# Side-chain swaps in a minibinder against FMN reductase

Target, FMN reductase: MSRSDHSRPPLIVGIGGTTRAASSTERALAFALRGAEAAGAHTRLFGGTFLHSLPHYAPEQPARTDEQRELIEAVRRADAVIIATPGYHGGVSGLVKNALDTLEELRADERPYLDGRAVGCIVTAYGWQAAGSVLTSLRSIVHALRGWPTPFGAGINTLETRFDSVDSCSDPKVIEQLATVGQQAAQFALAFNAQRAHGAPAASNHSTANRTSAPSTPTSIAADGRSARVLHAV

Starting minibinder, 85 residues: GRHMGNSPPAKALAKDSERIAEEIKQAVRGGFFEDEEDLVAYLKAILPPLIKKYSEELGVPPEEVKAYMLEYIREALDEVIREQR

Predicted structure:
Amino acid sequence: MSRSDHSRPPLIVGIGGTTRAASSTERALAFALRGAEAAGAHTRLFGGTFLHSLPHYAPEQPARTDEQRELIEAVRRADAVIIATPGYHGGVSGLVKNALDTLEELRADERPYLDGRAVGCIVTAYGWQAAGSVLTSLRSIVHALRGWPTPFGAGINTLETRFDSVDSCSDPKVIEQLATVGQQAAQFALAFNAQRAHGAPAASNHSTANRTSAPSTPTSIAADGRSARVLHAV
Amino acid sequence: GRHMGNSPPAKALAKDSERIAEEIKQAVRGGFFEDEEDLVAYLKAILPPLIKKYSEELGVPPEEVKAYMLEYIREALDEVIREQR
Repeated sequence: MSRSDHSRPPLIVGIGGTTRAASSTERALAFALRGAEAAGAHTRLFGGTFLHSLPHYAPEQPARTDEQRELIEAVRRADAVIIATPGYHGGVSGLVKNALDTLEELRADERPYLDGRAVGCIVTAYGWQAAGSVLTSLRSIVHALRGWPTPFGAGINTLETRFDSVDSCSDPKVIEQLATVGQQAAQFALAFNAQRAHGAPAASNHSTANRTSAPSTPTSIAADGRSARVLHAV
Repeated sequence: GRHMGNSPPAKALAKDSERIAEEIKQAVRGGFFEDEEDLVAYLKAILPPLIKKYSEELGVPPEEVKAYMLEYIREALDEVIREQR
């Protein structure tokens, strides 16, 4: 079966980070992208340094920078996307939102914006309230961009979870959740690509399976270790 | 917390320490910080000028001023962490 055996690895594009080199947001995204790779995908990361290089999106201006074109082309080729944002003032960060606004350039594509793509959603926030509310907001943005939010979204409370490096996370449950986001994005992409190889119509870009699921752990009664760690590091 | 006396610069230090502690609580509650390292970076940017100022005005080592201010910040962080229930 020549067409169905053509299950080339899907491309998963990650978009996320902050202006800091030691961004928990970018590190969480890296964990999810490795989960996608473990499920058979190739990945590409647009981290905080790259996102910071993007000018504010201005639809009326005639020219796009090389960095804007690079992001646009990568998303055009992507079979799925994973978006990671900090929680700032009840919403996605301006940095991440600007990158997503740049996807307006895909408006005339056969698959406009994020159409035909699963979209993993990750929020890192210093507190549970922000992690939950921003995850809901991010999913609304994905819906407006015609993407298919993965059923599992990761809301990460960075008061309780540390990413000490790209390979280090202090909570194994968070590692598993991030791997699940990556796995779901890759699984959708594989299934969708197999369907297209058989000539079936592309899947609808509307999903009813959007559910926020933050891990629920016993609340710590004492948090002195977290305060002490901050004070020591200053 | 700690006590630096009742001189005008000691009172000013207490006021600044209380103000910064309250600002930290508001920033955490308002969703300003990404993570612990973000908070640490913020503190590393704002505290040194005040530590130098009050060390000179009070005639005490900078580390003594730093410990004083950090006690207010510790109390603020403990409060907002308790709110995560």

The target site comprised a polar stretch from T18 to T25, loops bearing the aromatic residues Y88, H89 and Y126, and the segment from N157 to L159. The starting binder met it mainly through the loop between helices 1 and 2, while helices 2 and 3 lay against the target's C-terminal tail.

All structures and binding effects here were computed and would need confirming by experiment. Each variant was built on and compared with the parent sequence, meaning the best design up to that point.

## G30N, K44M and K66M

Binder G30 grazed target H89, while binder K44 and K66 hydrogen-bonded to the backbone of target A233 and V234, respectively. The swaps left predicted stability essentially unchanged and were not kept. N30 formed a backbone hydrogen bond with H89, neither methionine held a steady contact, and the binder shifted. The lysine bonds may have been dispensable or offset by new contacts.

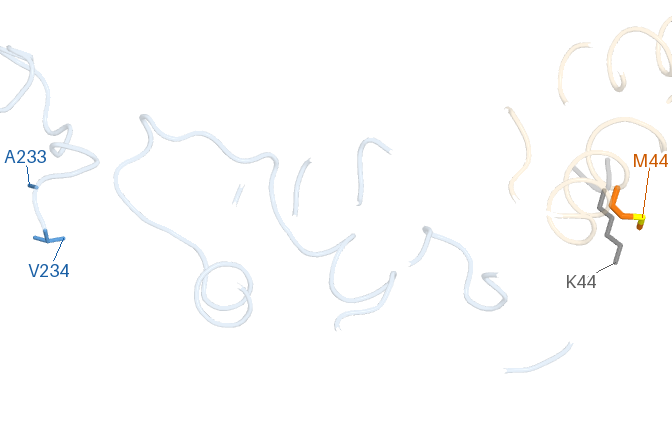
K44M near target A233 and V234, with the old side chain gray, the new one orange and target residues blue. Each close-up shows one of several predicted models, with close polar atoms joined by dashes; the discussion ignores those that don't recur across predictions.

## E37A

E37, on binder helix 2, formed a salt bridge with target R20. Alanine was predicted neither to stabilize nor to destabilize the complex, so the parent sequence stood. A37 barely reached R20, but binder E34, D35 and D38 probably supplied enough negative charge there.

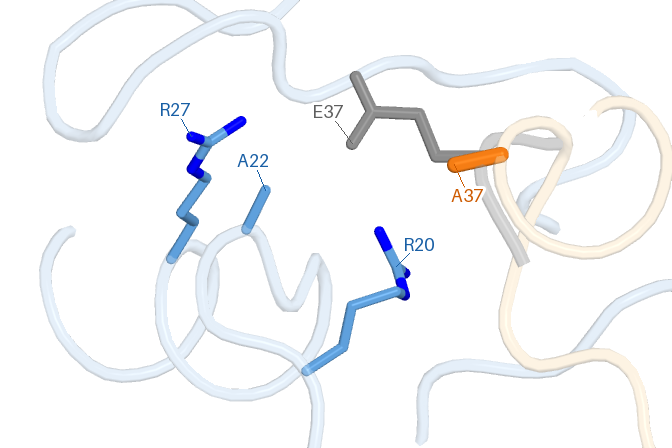
E37A beside target R20, A22 and R27.

## I81V

On binder helix 3, I81 packed against target A223 and R226. Shortening it made no appreciable predicted difference, and isoleucine stayed. V81 rested on target I221 and A223, apparently an even trade of tail contacts.

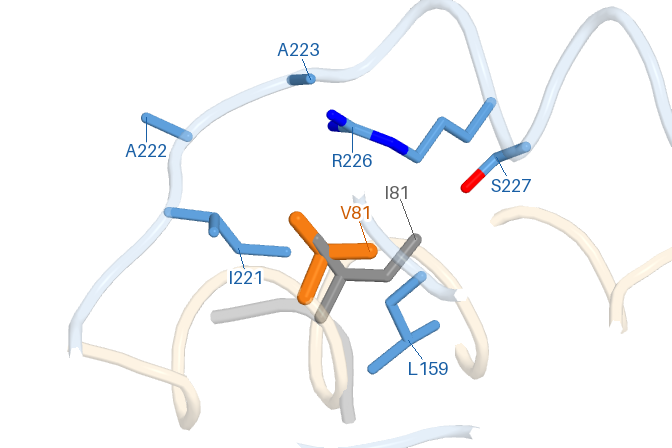
I81V with target L159, I221, A223 and R226.

## F33I, D35I and E37A

In the binder loop, F33 lay against target Y126, and D35 hydrogen-bonded to target S24. Binder D35 and E37 both paired with target R20. Together the swaps were predicted to destabilize the complex severely and were dropped. The variant could not be placed reliably. Since E37A alone had been neutral, suspicion fell on the loop swaps, notably the loss of the D35 carboxylate, though neither was isolated.

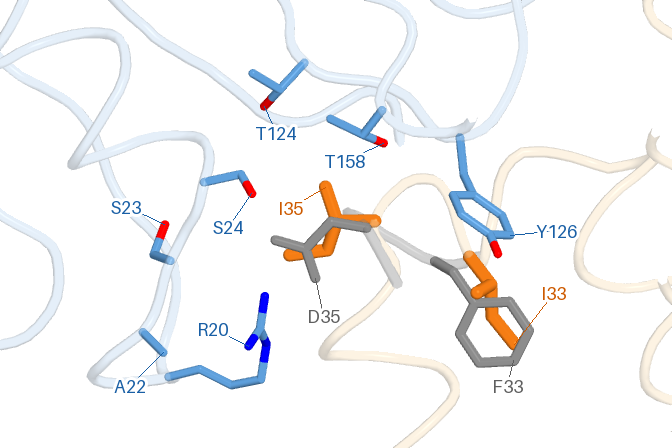
D35I and F33I laid onto the parent sequence's pose, near target R20, S24, Y126 and T158.

## H3G

H3, near the binder's N-terminus, had no lasting contact with the target. Predicted stability held level with glycine, which was not adopted. G3 was equally detached, consistent with a position outside the interface.

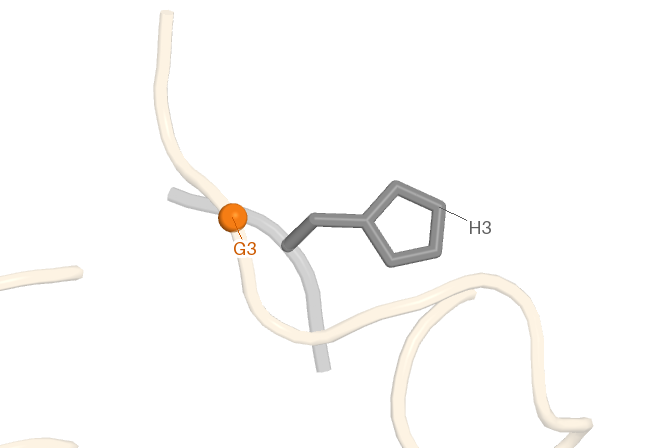
H3G, with no target residue close enough to be drawn.

## E34Y, E36D and L39M

Binder loop residue E34 hydrogen-bonded to target T18, S23 and T25 and the backbone of S24 and T25, and formed a salt bridge with R20. On binder helix 2, E36 paired with target R229, and L39 packed against target Y126 and V230. A large destabilization was predicted, and the variant was set aside. No dependable pose emerged. Tyrosine probably could not reproduce the glutamate's polar network, although the other swaps may have contributed.

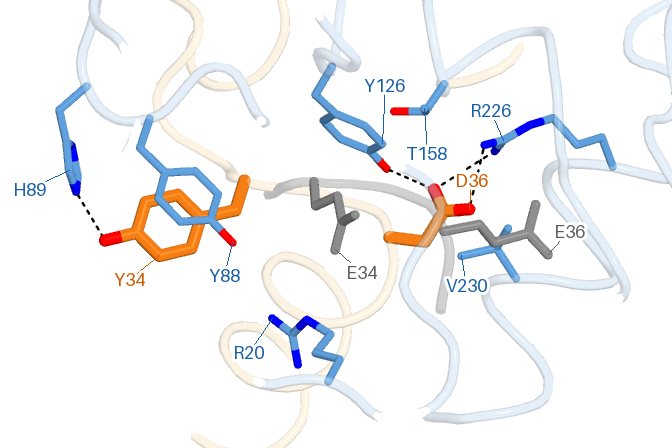
E34Y and E36D with target R20, Y88, H89, Y126 and V230.

## F32V, E36D and L43Y

Binder loop residue F32 only brushed target Y88 and H89. Binder E36 engaged target R229 and V230, and L43 lay against target V234. This variant was predicted to stabilize the complex and became the parent sequence.

V32 packed against Y88 and H89, D36 hydrogen-bonded to target Y126, and Y43 made no steady contact. The binder shifted, its L39 and V40 losing tail contacts as its I81 met target L159. Closer engagement of the aromatic loops may have outweighed the loss at the tail, but no single swap could be credited.

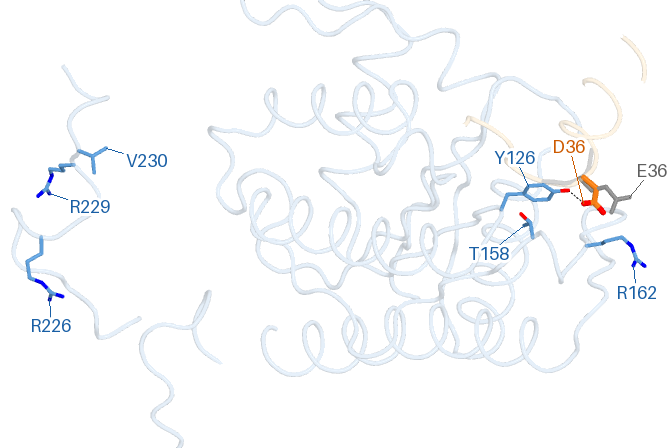
E36D among target Y126, R226, R229 and V230.

## F33M, I81A and Q84L

Binder F33 touched target Y126, and binder I81 touched target L159. Q84, late in binder helix 3, packed against target G127 and W128 and hydrogen-bonded to N157. The combination was predicted to be neutral and was not carried forward. M33 and A81 made only glancing contacts, while L84 lay against Y126 and L159. In the shifted pose, binder E34 lost hydrogen bonds to target T18 and S23 but bonded to T124, so gains and losses may have cancelled.

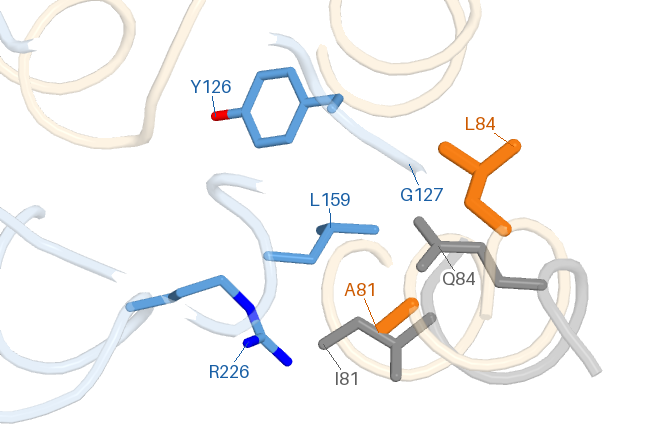
Q84L and I81A near target Y126, G127, L159 and R226, with the old binder laid onto the new pose.

## V28I

V28, on binder helix 1, packed against target Y126. Isoleucine was predicted to stabilize the complex and entered the parent sequence. I28 kept the same partner, and its extra carbon probably fitted more snugly against the aromatic ring.

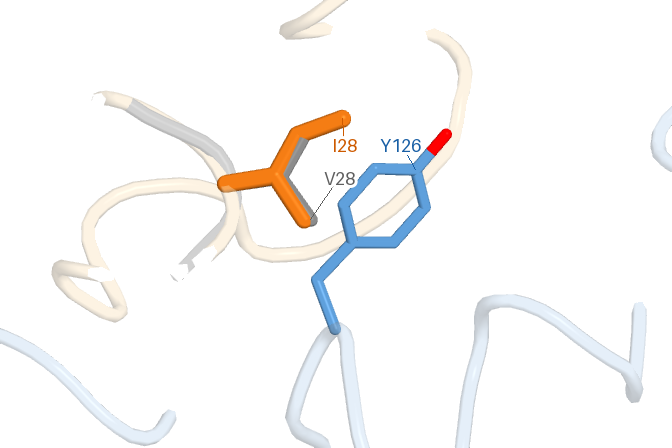
V28I beside target Y126, with the old binder laid onto the new pose.

## E34H

Binder E34 held its salt bridge to target R20 and its hydrogen bonds to T18 and S23 through T25. Histidine was predicted to destabilize the complex, so glutamate remained. H34 hydrogen-bonded to target T25 and Y88 but lost the salt bridge and much of the network. A largely neutral ring seemed a poor substitute for a carboxylate among hydroxyls, backbone amides and an arginine.

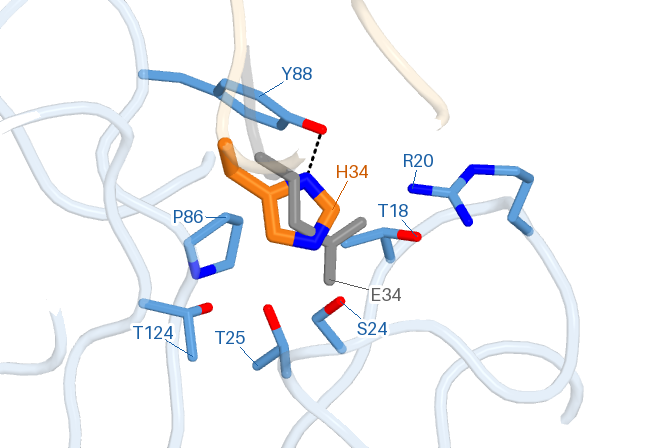
E34H among target T18, R20, S24, T25 and Y88.

## R2K

R2, in the binder's N-terminal loop, lacked a steady target partner. The modelled complex was about as stable with lysine, and the parent sequence was retained. K2 also stayed free, and tail contacts gained by binder D36, V40 and Y43 brought no evident benefit.

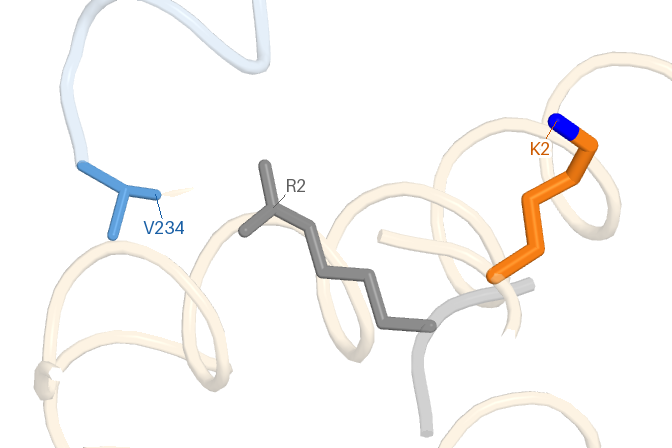
R2K with target V234.

## I28D

Binder I28 made a nonpolar contact with target Y126. The aspartate variant was predicted to destabilize the complex and was discarded. D28 instead touched target G127 and Q129 and hydrogen-bonded to the backbone of A130. These contacts probably did not repay the lost packing on Y126 and the cost of partly burying a charge.

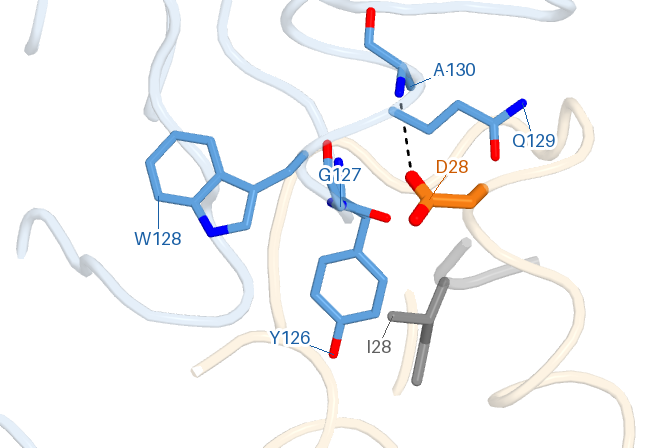
I28D near target Y126 through A130, with the old binder laid onto the new pose.

## V32A

Binder V32 rested against target H89. Trimming it to alanine was predicted to stabilize the complex, and the swap was carried forward. A32 only skimmed target Y88 and H89, so the contacts did not explain the gain. A smaller, unbranched residue may have let the loop settle with less strain.

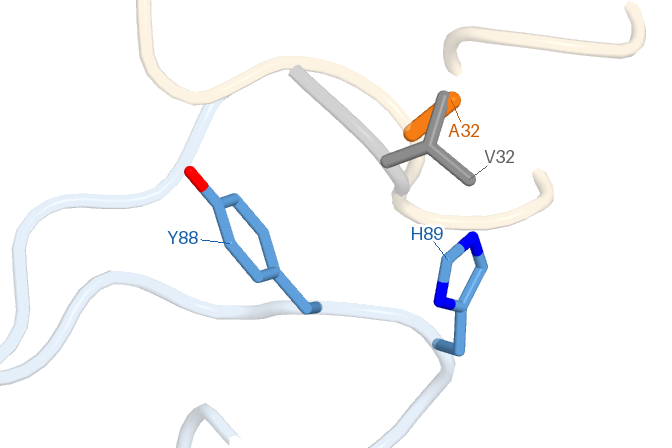
V32A beside target Y88 and H89.

## G31F

G31, in the binder loop, formed a backbone-to-backbone hydrogen bond with target H89. Phenylalanine was predicted to destabilize the complex greatly and was rejected. Yet F31 preserved that bond and added packing against target Y88, H89, G90, Q129 and A130. The ring may have crowded the site, or the loop may have needed backbone angles that glycine adopts most easily.

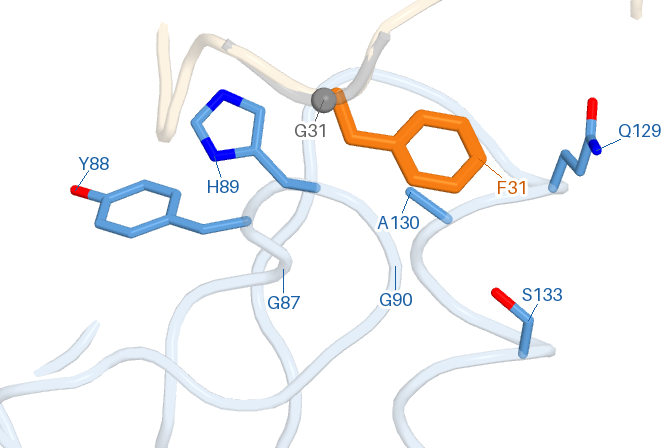
G31F among target Y88, H89, G90, Q129 and A130.

## E37A in the updated parent sequence

Binder E37 now packed against target R20 without a salt bridge. Alanine again left predicted stability about the same and was not kept. A37 scarcely touched R20, reinforcing the inference that this position was peripheral.

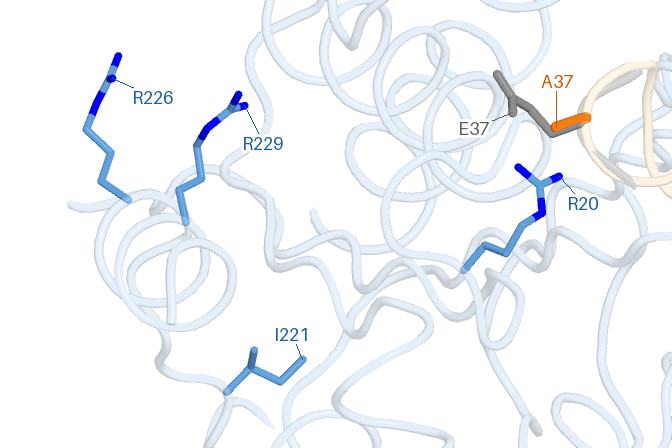
E37A with target R20, I221, R226 and R229.

## Q84N

Binder Q84 lay against target G127, W128 and L159 and hydrogen-bonded to the W128 backbone. No real change in stability was predicted, and glutamine stayed. N84 still reached G127 and L159 and bonded to W128, so the shorter amide appeared to do the same job.

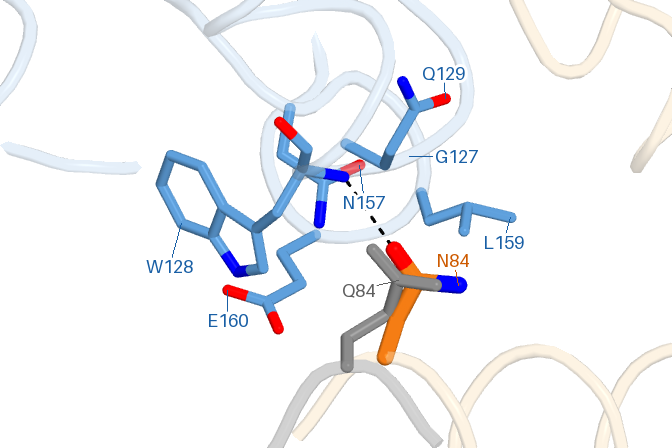
Q84N near target G127, W128, N157 and L159.

## D36L

Binder D36 both hydrogen-bonded to and packed against target Y126. With leucine, the complex was predicted to be far less stable, and the parent sequence stood. L36 hardly reached Y126. The lost hydrogen bond was a likely cause, and aspartate may also have better suited the start of helix 2.

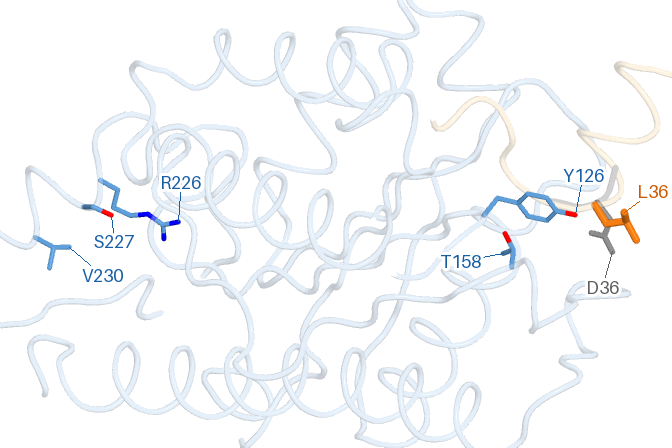
D36L with target Y126, T158, R226 and V230.

## K44I

K44, on binder helix 2, no longer had a steady target contact. Isoleucine was predicted to destabilize the complex sharply and was not adopted. The variant had no trustworthy pose, and the contacts offered no explanation. Methionine had been tolerated here alongside other swaps in an earlier background, so the β-branched side chain may have disturbed the binder's own helix.

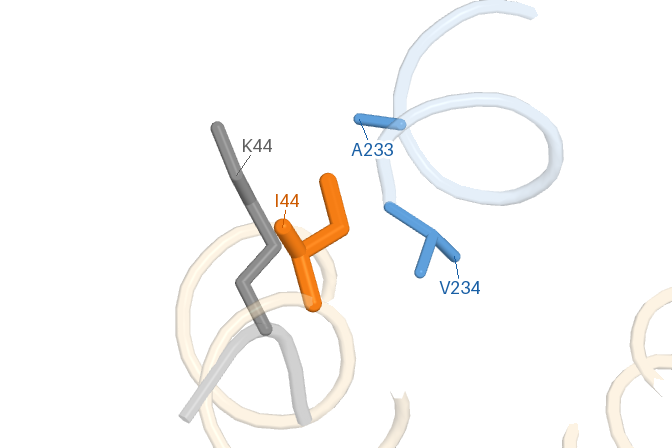
K44I laid onto the parent sequence's pose, near target A233 and V234.

## The best design and what the predictions favored

Best design: GRHMGNSPPAKALAKDSERIAEEIKQAIRGGAFEDDEDLVAYYKAILPPLIKKYSEELGVPPEEVKAYMLEYIREALDEVIREQR

This sequence carried V28I, F32A, E36D and L43Y relative to the start and was predicted to form a far more stable complex.

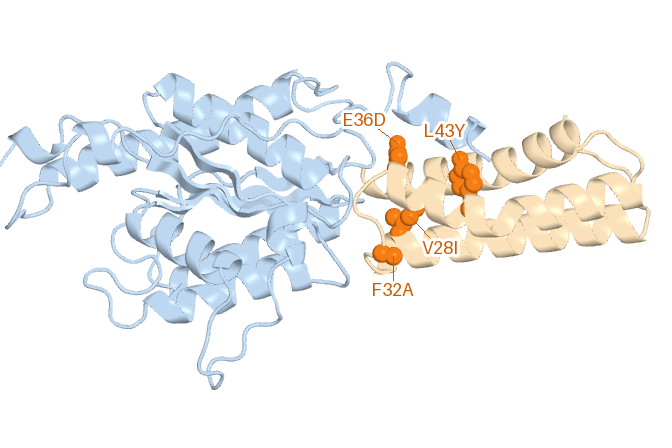
The whole final complex, with the target pale blue, the binder pale orange and side chains that differ from the start as orange spheres.

The predictions favored an acidic binder loop against the target's T18 to T25 stretch. Glutamate at binder position 34 centered the hydrogen-bond network, supported by D35 and D38 at target R20. Around target Y126, they favored isoleucine at binder position 28 and a hydrogen-bonding aspartate at 36, with F33 packing alongside. Next to target Y88 and H89, small residues fared best: glycine at binder position 31 and alanine at 32.

Binder I81 and Q84 covered target G127, W128 and L159 but tolerated swaps, as did binder positions 2, 3 and 37. The predictions disfavored bulk at 31, a ring in place of the carboxylate at 34, aspartate at 28, leucine at 36 and isoleucine at 44. Extra contacts, including those with the target's tail, were not in themselves a sign of greater predicted stability.